Antibody Fv edits against a CopY family transcriptional regulator

The target was a bacterial CopY family transcriptional regulator, possibly a single domain of it. The site covered a mostly helical surface, an adjoining loop and nearby strands.

Target sequence: MPKTDTLSRREREMMNIIFARGRATATEVMDAMDDPPTYSAVRATLRVLEQKGHLKHQHDGAKYVYLPTVNRDRVRLSALDQLLATFFDGSAANVVATLIERQKANMTDEELDRLSTLIGEARKEGR

Starting heavy and light variable domains: VH: QVQLQQSGTELVMPGASVKMSCKASGYSFKDGEYHWVKQRPGQGLEWIGSILLIKDKISHNEKFKGKATLTVDESSSTAYMQLSSLTSEDSAVYFCSRIDIDSDGDIYWGQGTSVTVSS VL: DIVLTQSPAILSVSPGERVSFSCRASQNIEMFLHWYQQRTNESPRLIIKYASQLASGIPSRFSGSGSGTDFTLSINSVESEDIADYYCQQLLYFPLTFGGGTKLELK

In silico complex, binder last:
Amino acid sequence: MPKTDTLSRREREMMNIIFARGRATATEVMDAMDDPPTYSAVRATLRVLEQKGHLKHQHDGAKYVYLPTVNRDRVRLSALDQLLATFFDGSAANVVATLIERQKANMTDEELDRLSTLIGEARKEGR
Amino acid sequence: QVQLQQSGTELVMPGASVKMSCKASGYSFKDGEYHWVKQRPGQGLEWIGSILLIKDKISHNEKFKGKATLTVDESSSTAYMQLSSLTSEDSAVYFCSRIDIDSDGDIYWGQGTSVTVSS
Amino acid sequence: DIVLTQSPAILSVSPGERVSFSCRASQNIEMFLHWYQQRTNESPRLIIKYASQLASGIPSRFSGSGSGTDFTLSINSVESEDIADYYCQQLLYFPLTFGGGTKLELK
Repeated sequence: MPKTDTLSRREREMMNIIFARGRATATEVMDAMDDPPTYSAVRATLRVLEQKGHLKHQHDGAKYVYLPTVNRDRVRLSALDQLLATFFDGSAANVVATLIERQKANMTDEELDRLSTLIGEARKEGR
Repeated sequence: QVQLQQSGTELVMPGASVKMSCKASGYSFKDGEYHWVKQRPGQGLEWIGSILLIKDKISHNEKFKGKATLTVDESSSTAYMQLSSLTSEDSAVYFCSRIDIDSDGDIYWGQGTSVTVSS
Repeated sequence: DIVLTQSPAILSVSPGERVSFSCRASQNIEMFLHWYQQRTNESPRLIIKYASQLASGIPSRFSGSGSGTDFTLSINSVESEDIADYYCQQLLYFPLTFGGGTKLELK
């Protein structure tokens, strides 16, 4: 599985665009970017992402159409792993505590009950 | 083989305009990005602007806005640059180059067009 | 505009020596730097693309390295045909800009 935590910020933006659309040409990626670089830079970055195993291409006439090599759920899990490793010392508890502290005024009682239930279930399964 | 053939030497008077050409051969004209570069005698390279044909997008160095006008003629596979209101500071060699959008980003250069603005 | 600063202005070396050219960008341009060779009265010739990739038809004695703001072109054994001016160019954002150049000469 390609490591998404080794992507530059621009590479990440481009992958996010392709994941959101399911597929994209180089010009479609460029059109969807905030403050896009030159076309040569966009195309060179797509080739790098393909060489790194994050993308594959198909032909649509004379154009390349880029698609992700892995589904969105696997990328979501890899991004979460990197967030844990980079900013929270691998601690899921620290992430959860931070999210709750930041979001508790915006969370419904139902959401809080659901989280309590999930924590309770995890405790029953072990320490 | 990819080749870019530029038009010949221009000797022009101040205040005139000149239009130079860059004819592409050996590949698809539409699958390129065409750039123009200025080099004054004994000096370095200065980017003027480009046309990305697949989007019909022209990009200019602001320094050359109003000085240089970039056009193409697809039927003749030729890119053009027109310089207006010529002064002695416009005396230079002007290169065209092509970036192939379907390859590894290889860049092909024309032989240059020398422009001399007489006083 | 992204400014590229090349140093030194002139490199004088003996044949067979290793030589390095420096290009420094005023802001992060990642890998988006090309190197060109220009012999007297000739058009520029692409040598290194995207900081480190050897261009088609270029001898393996040429190499490029660096990313971000600091870039190096190297020739591991200079030959007489390498006498030229060398320019770096960034291609990340418009306007495209070139360095001021480094002249290579043999002693």

Numbering runs sequentially along each chain, not by an antibody scheme. Nothing here was measured in the laboratory; all structures and binding effects were computed.

At the start, light CDR3 lay along target P37 and T38, and heavy CDR2 and CDR3 met target Y39. Light E30 and heavy D104 formed salt bridges with target R10 and R47, respectively. This was the first working design, and edits were carried forward only when a candidate came out ahead.

The first candidate combined heavy D to V at position 102 with light F to W at position 94. The modelled interface deteriorated. Heavy D102 had only grazed target R43, whereas the valine made a backbone hydrogen bond to it and rested on target A62. Light W94 kept the contact with target T38 and added target P37 and a hydrogen bond to the target P36 backbone. However, the light E30 salt bridge and the backbone bond between light L92 and target T38 disappeared, perhaps outweighing those gains.

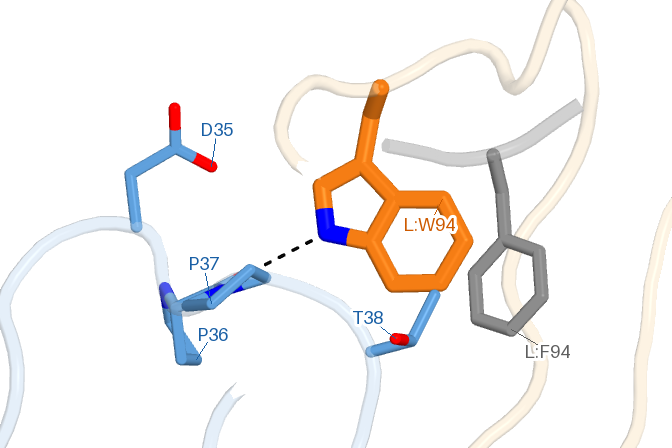
Light F to W at position 94 beside target D35 to T38, with the old side chain gray, the new one orange and target residues blue. Each close-up shows one of several predicted models, with close polar atoms joined by dashes; the text follows the consensus of the predictions, so the two can differ.

Two light edits, Y to N at position 50 and L to T at position 92, were predicted to weaken binding. Light Y50 had lain against target A44, which the asparagine hardly reached. Light T92 preserved the backbone bond to target T38 but lost the leucine's packing against target R10. Both smaller, more polar side chains gave up contact, so either could have been responsible.

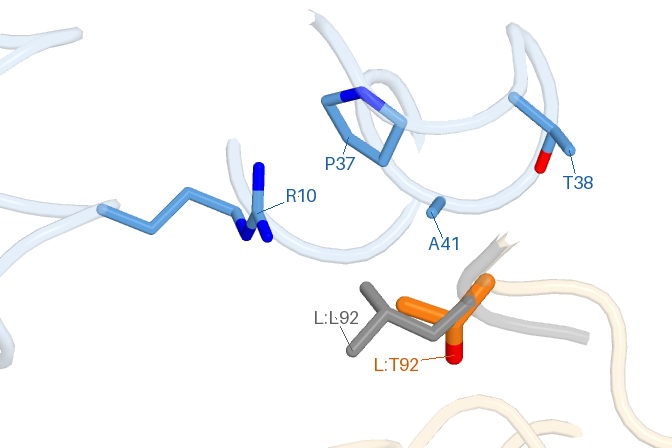
Light L to T at position 92, with target R10, P37, T38 and A41.

Heavy I to M at position 101 came out behind in the prediction. Methionine retained the contact with target Y39 and the backbone bond to target R43, and also leaned on that arginine. The cost may have arisen elsewhere: despite some new contacts, light E30 lost its salt bridge and light L91 its backbone bond to target T38.

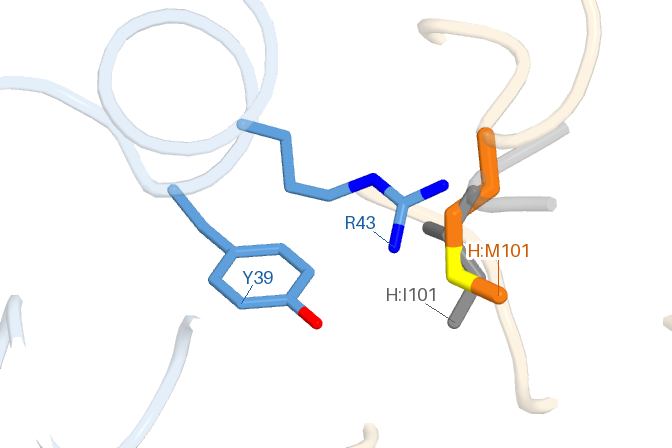
Heavy I to M at position 101, with target Y39 and R43.

Another candidate joined heavy L to A at position 52, heavy I to T at position 101 and light L to H at position 91. Predicted binding weakened. Heavy A52 still touched target Y39, and light H91 kept the backbone bond to target T38. Heavy T101 rested on target Y64 in place of the isoleucine's contacts with target Y39 and R43, and heavy I54 also left target Y39. Thinner coverage of that ring was a possible cause, though no edit was isolated.

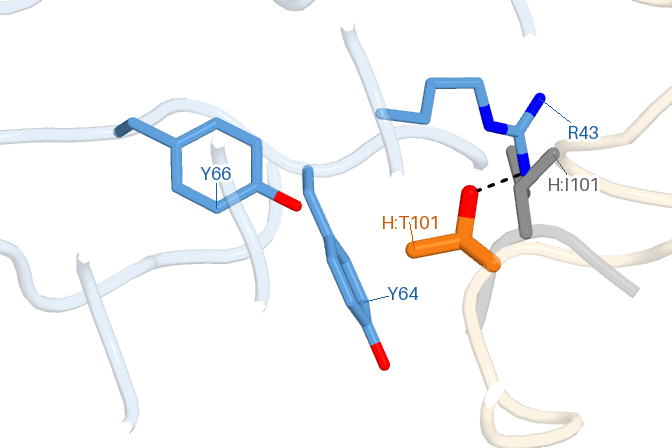
Heavy I to T at position 101, with the old binder overlaid on the new pose near target R43, Y64 and Y66.

With light Y to R at position 93, the modelled interface improved. Tyrosine had hydrogen-bonded to target R10 and lain against target P37. Arginine instead formed a salt bridge with target D35 and a hydrogen bond to the target P36 backbone. Its long, positive side chain apparently suited this acidic loop enough to offset sitting near the like charge of target R10. The edit entered the working design.

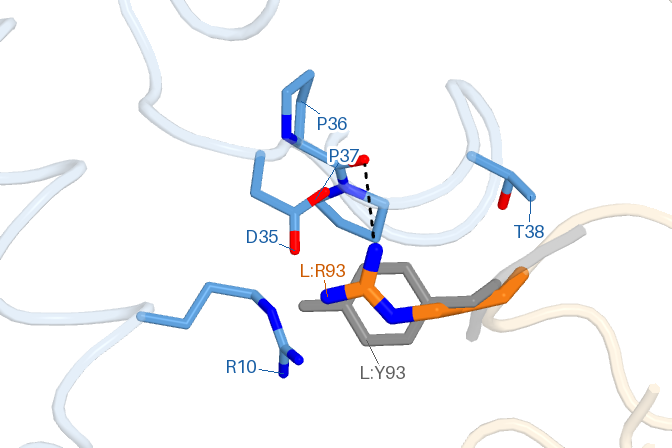
Light Y to R at position 93, with target R10 and D35 to T38.

Light R to I at position 93, together with light F to L at position 94, came out behind in the prediction. Leucine still met target T38, as phenylalanine had. Isoleucine only brushed that residue and could not replace the arginine's bonds to target D35 and P36, the likelier source of the decline.

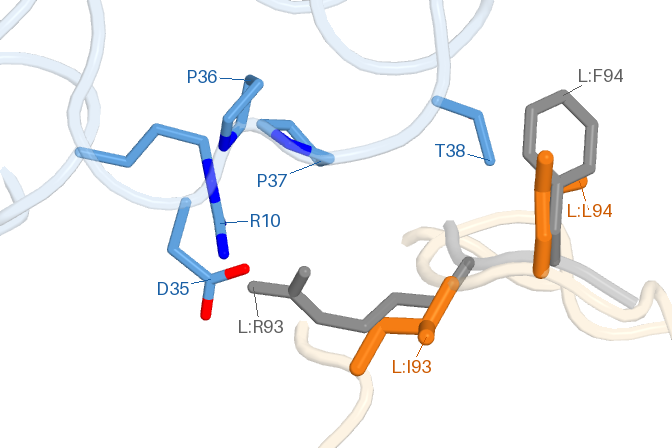
Light R to I at position 93 and F to L at position 94, with target R10 and D35 to T38.

Light L to F at position 91 and light F to Y at position 94 were together predicted to strengthen binding. Light F91 kept the backbone bond to target T38 and added packing against the small target residues S40 and A41. Light Y94 stayed on target T38 and gained a hydrogen bond to the target Y39 backbone, presumably through its hydroxyl. Either gain could have helped, and both edits joined the working design.

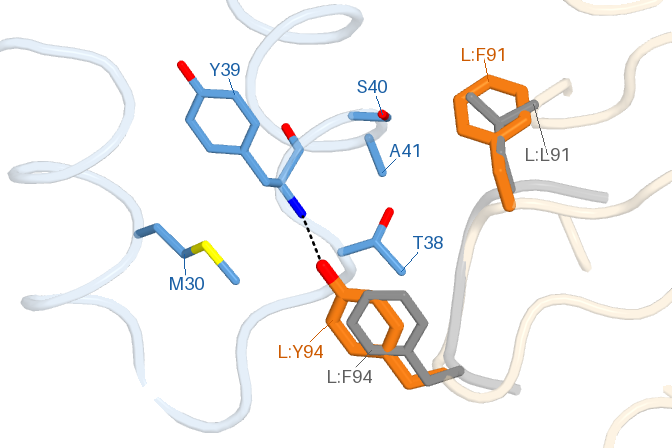
Light L to F at position 91 and F to Y at position 94, with target M30 and T38 to A41.

After light Y to R at position 94, the modelled interface deteriorated. Arginine scarcely met target T38 and lost the tyrosine's bond to target Y39. This suggested that a ring with a polar tip fitted here better than a flexible, charged chain.

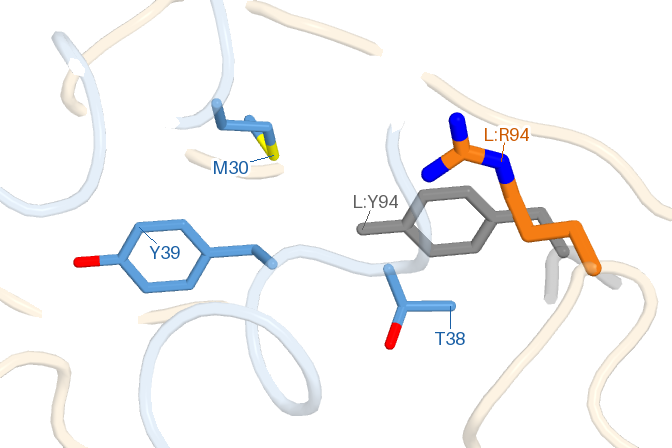
Light Y to R at position 94, with target M30, T38 and Y39.

Three light edits came together: E to M at position 30, F to V at position 91 and R to K at position 93. This candidate came out far behind in the prediction. Light M30 lost the salt bridge to target R10, and light V91 kept its backbone bond but no longer covered target S40 and A41. Light K93, although still positive, made none of the arginine's bonds to target D35 and P36. The large drop probably reflected several losses at once.

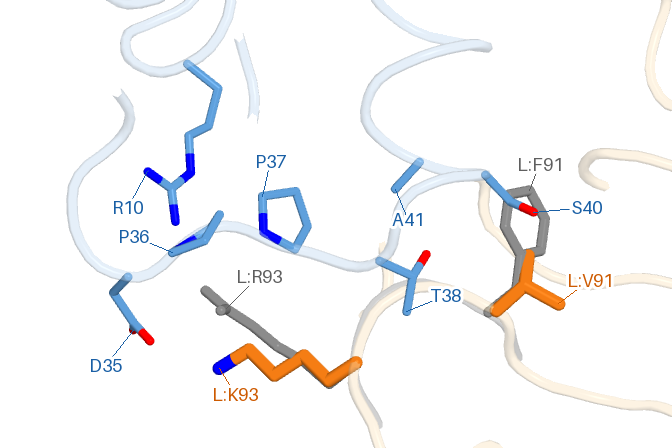
Light R to K at position 93 and F to V at position 91, with target R10, D35 to T38, S40 and A41.

Heavy I to L at position 99 left predicted binding about the same. Isoleucine had only skimmed target S40 and R43, while leucine settled against target Y39 and S40. Heavy E33 lost its hydrogen bond to target S40, perhaps cancelling the gains. The working design kept isoleucine.

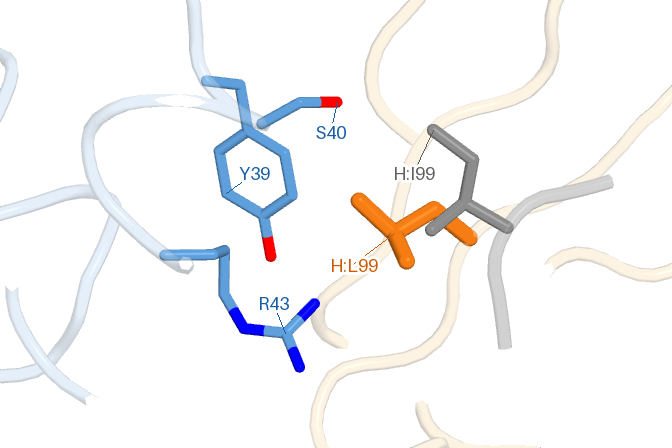
Heavy I to L at position 99, with target Y39, S40 and R43.

Heavy I to D at position 101, paired with light F to N at position 91, came out roughly level in the prediction. Aspartate replaced a backbone bond to target R43 with a salt bridge. Asparagine exchanged the ring's packing for hydrogen bonds to target T38 and S40. Meanwhile, heavy D104 lost its salt bridge and heavy E33 its hydrogen bond, so the trade seemed even. Neither edit was kept.

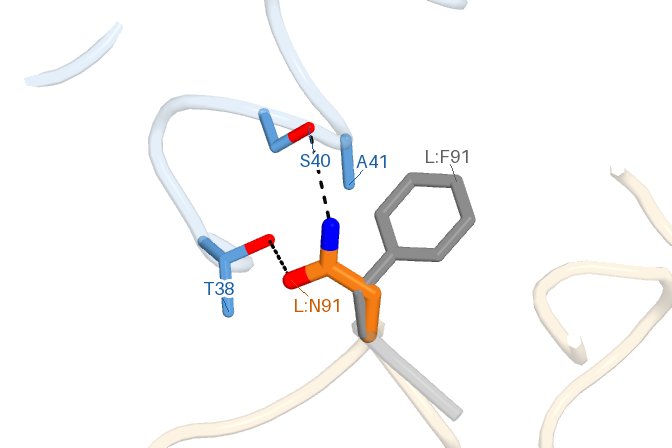
Light F to N at position 91, with target T38, S40 and A41.

Heavy L to I at position 52 made little difference to predicted binding and was not adopted. Both hydrophobic isomers lay against target Y39. Heavy E33 gained contacts, including a salt bridge to target R43, and the contacts did not explain why no benefit followed.

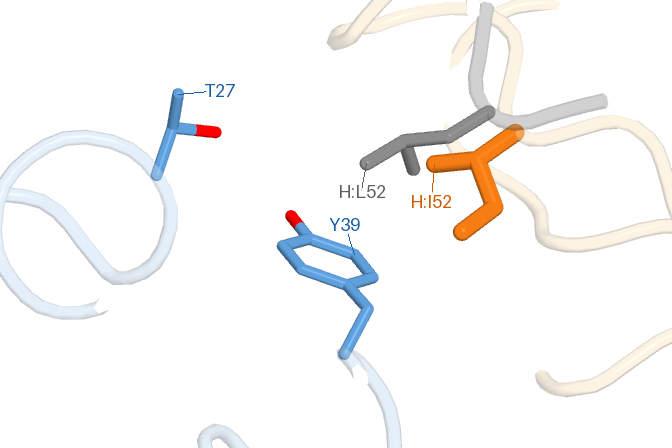
Heavy L to I at position 52, with target T27 and Y39.

The next candidate carried heavy G to N at position 32, heavy I to R at position 101 and light Q to E at position 53. The modelled interface improved, and all three entered the working design. Neither the glycine nor the glutamine had made a lasting target contact. Heavy N32 only grazed target R43, but light E53 formed a salt bridge with target R47. Heavy R101 lay on target K63 and Y64, whereas isoleucine had met target R43. Salt bridges also appeared from heavy E33 to target R43 and from heavy K57 to target D31. Better charge pairing was a plausible explanation.

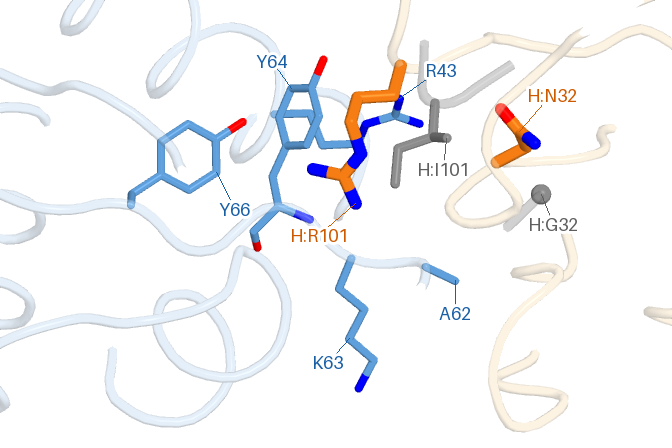
Heavy I to R at position 101 and G to N at position 32, with target R43, A62 to Y64 and Y66.

Heavy R to I at position 101 left predicted binding essentially unchanged, so arginine stayed. Isoleucine touched target R43 and Y64 instead of target K63 and Y64, and heavy E33 lost its salt bridge. The preceding gain therefore seemed not to require heavy R101. Light E53 was the likelier contributor, although it was never separated from heavy N32.

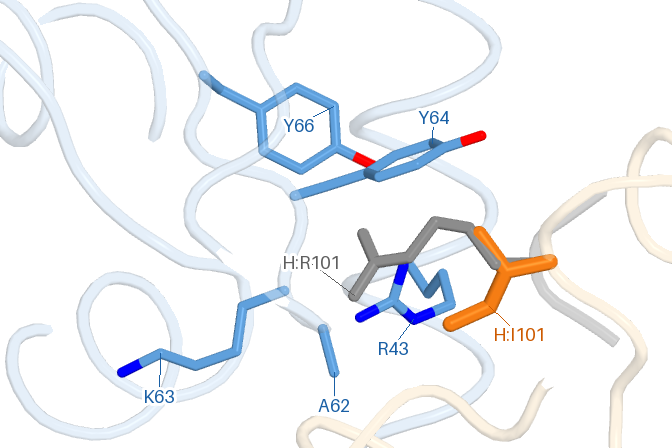
Heavy R to I at position 101, with target R43, A62 to Y64 and Y66.

The best design overall carried heavy N32 and R101 with light E53, F91, R93 and Y94. It came out far ahead of the start in the prediction, and its interface was modelled with confidence.

Final sequences: VH: QVQLQQSGTELVMPGASVKMSCKASGYSFKDNEYHWVKQRPGQGLEWIGSILLIKDKISHNEKFKGKATLTVDESSSTAYMQLSSLTSEDSAVYFCSRIDRDSDGDIYWGQGTSVTVSS VL: DIVLTQSPAILSVSPGERVSFSCRASQNIEMFLHWYQQRTNESPRLIIKYASELASGIPSRFSGSGSGTDFTLSINSVESEDIADYYCQQFLRYPLTFGGGTKLELK

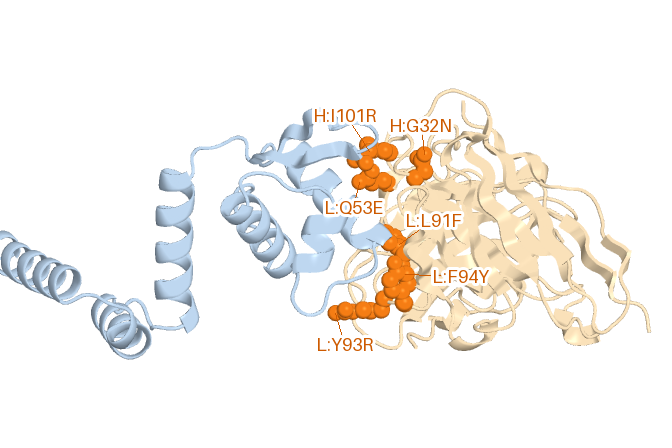
The final complex, with the target pale blue, the binder pale orange and side chains that differ from the start as orange spheres.

The predictions favored a light CDR3 fitted closely to target D35 through A41. That meant arginine at light 93 for the acidic loop, tyrosine at light 94 for target T38 and the Y39 backbone, and backbone bonds from light 91 and 92 to target T38. Phenylalanine suited light 91, although asparagine held level in one combination. Around this core, they favored acidic side chains facing target arginines, with light E30 at R10 and heavy D104 and light E53 at R47, plus an aromatic light 50 over target A44. Heavy 52 and 99 accepted leucine or isoleucine, and heavy 101 accepted isoleucine or arginine. The clearest things to avoid were arginine at light 94 and methionine at heavy 101. Combined edits also argued, less directly, against removing the light 30 charge, shrinking light 50 and 92, using tryptophan or leucine at light 94, and replacing light R93, even with lysine.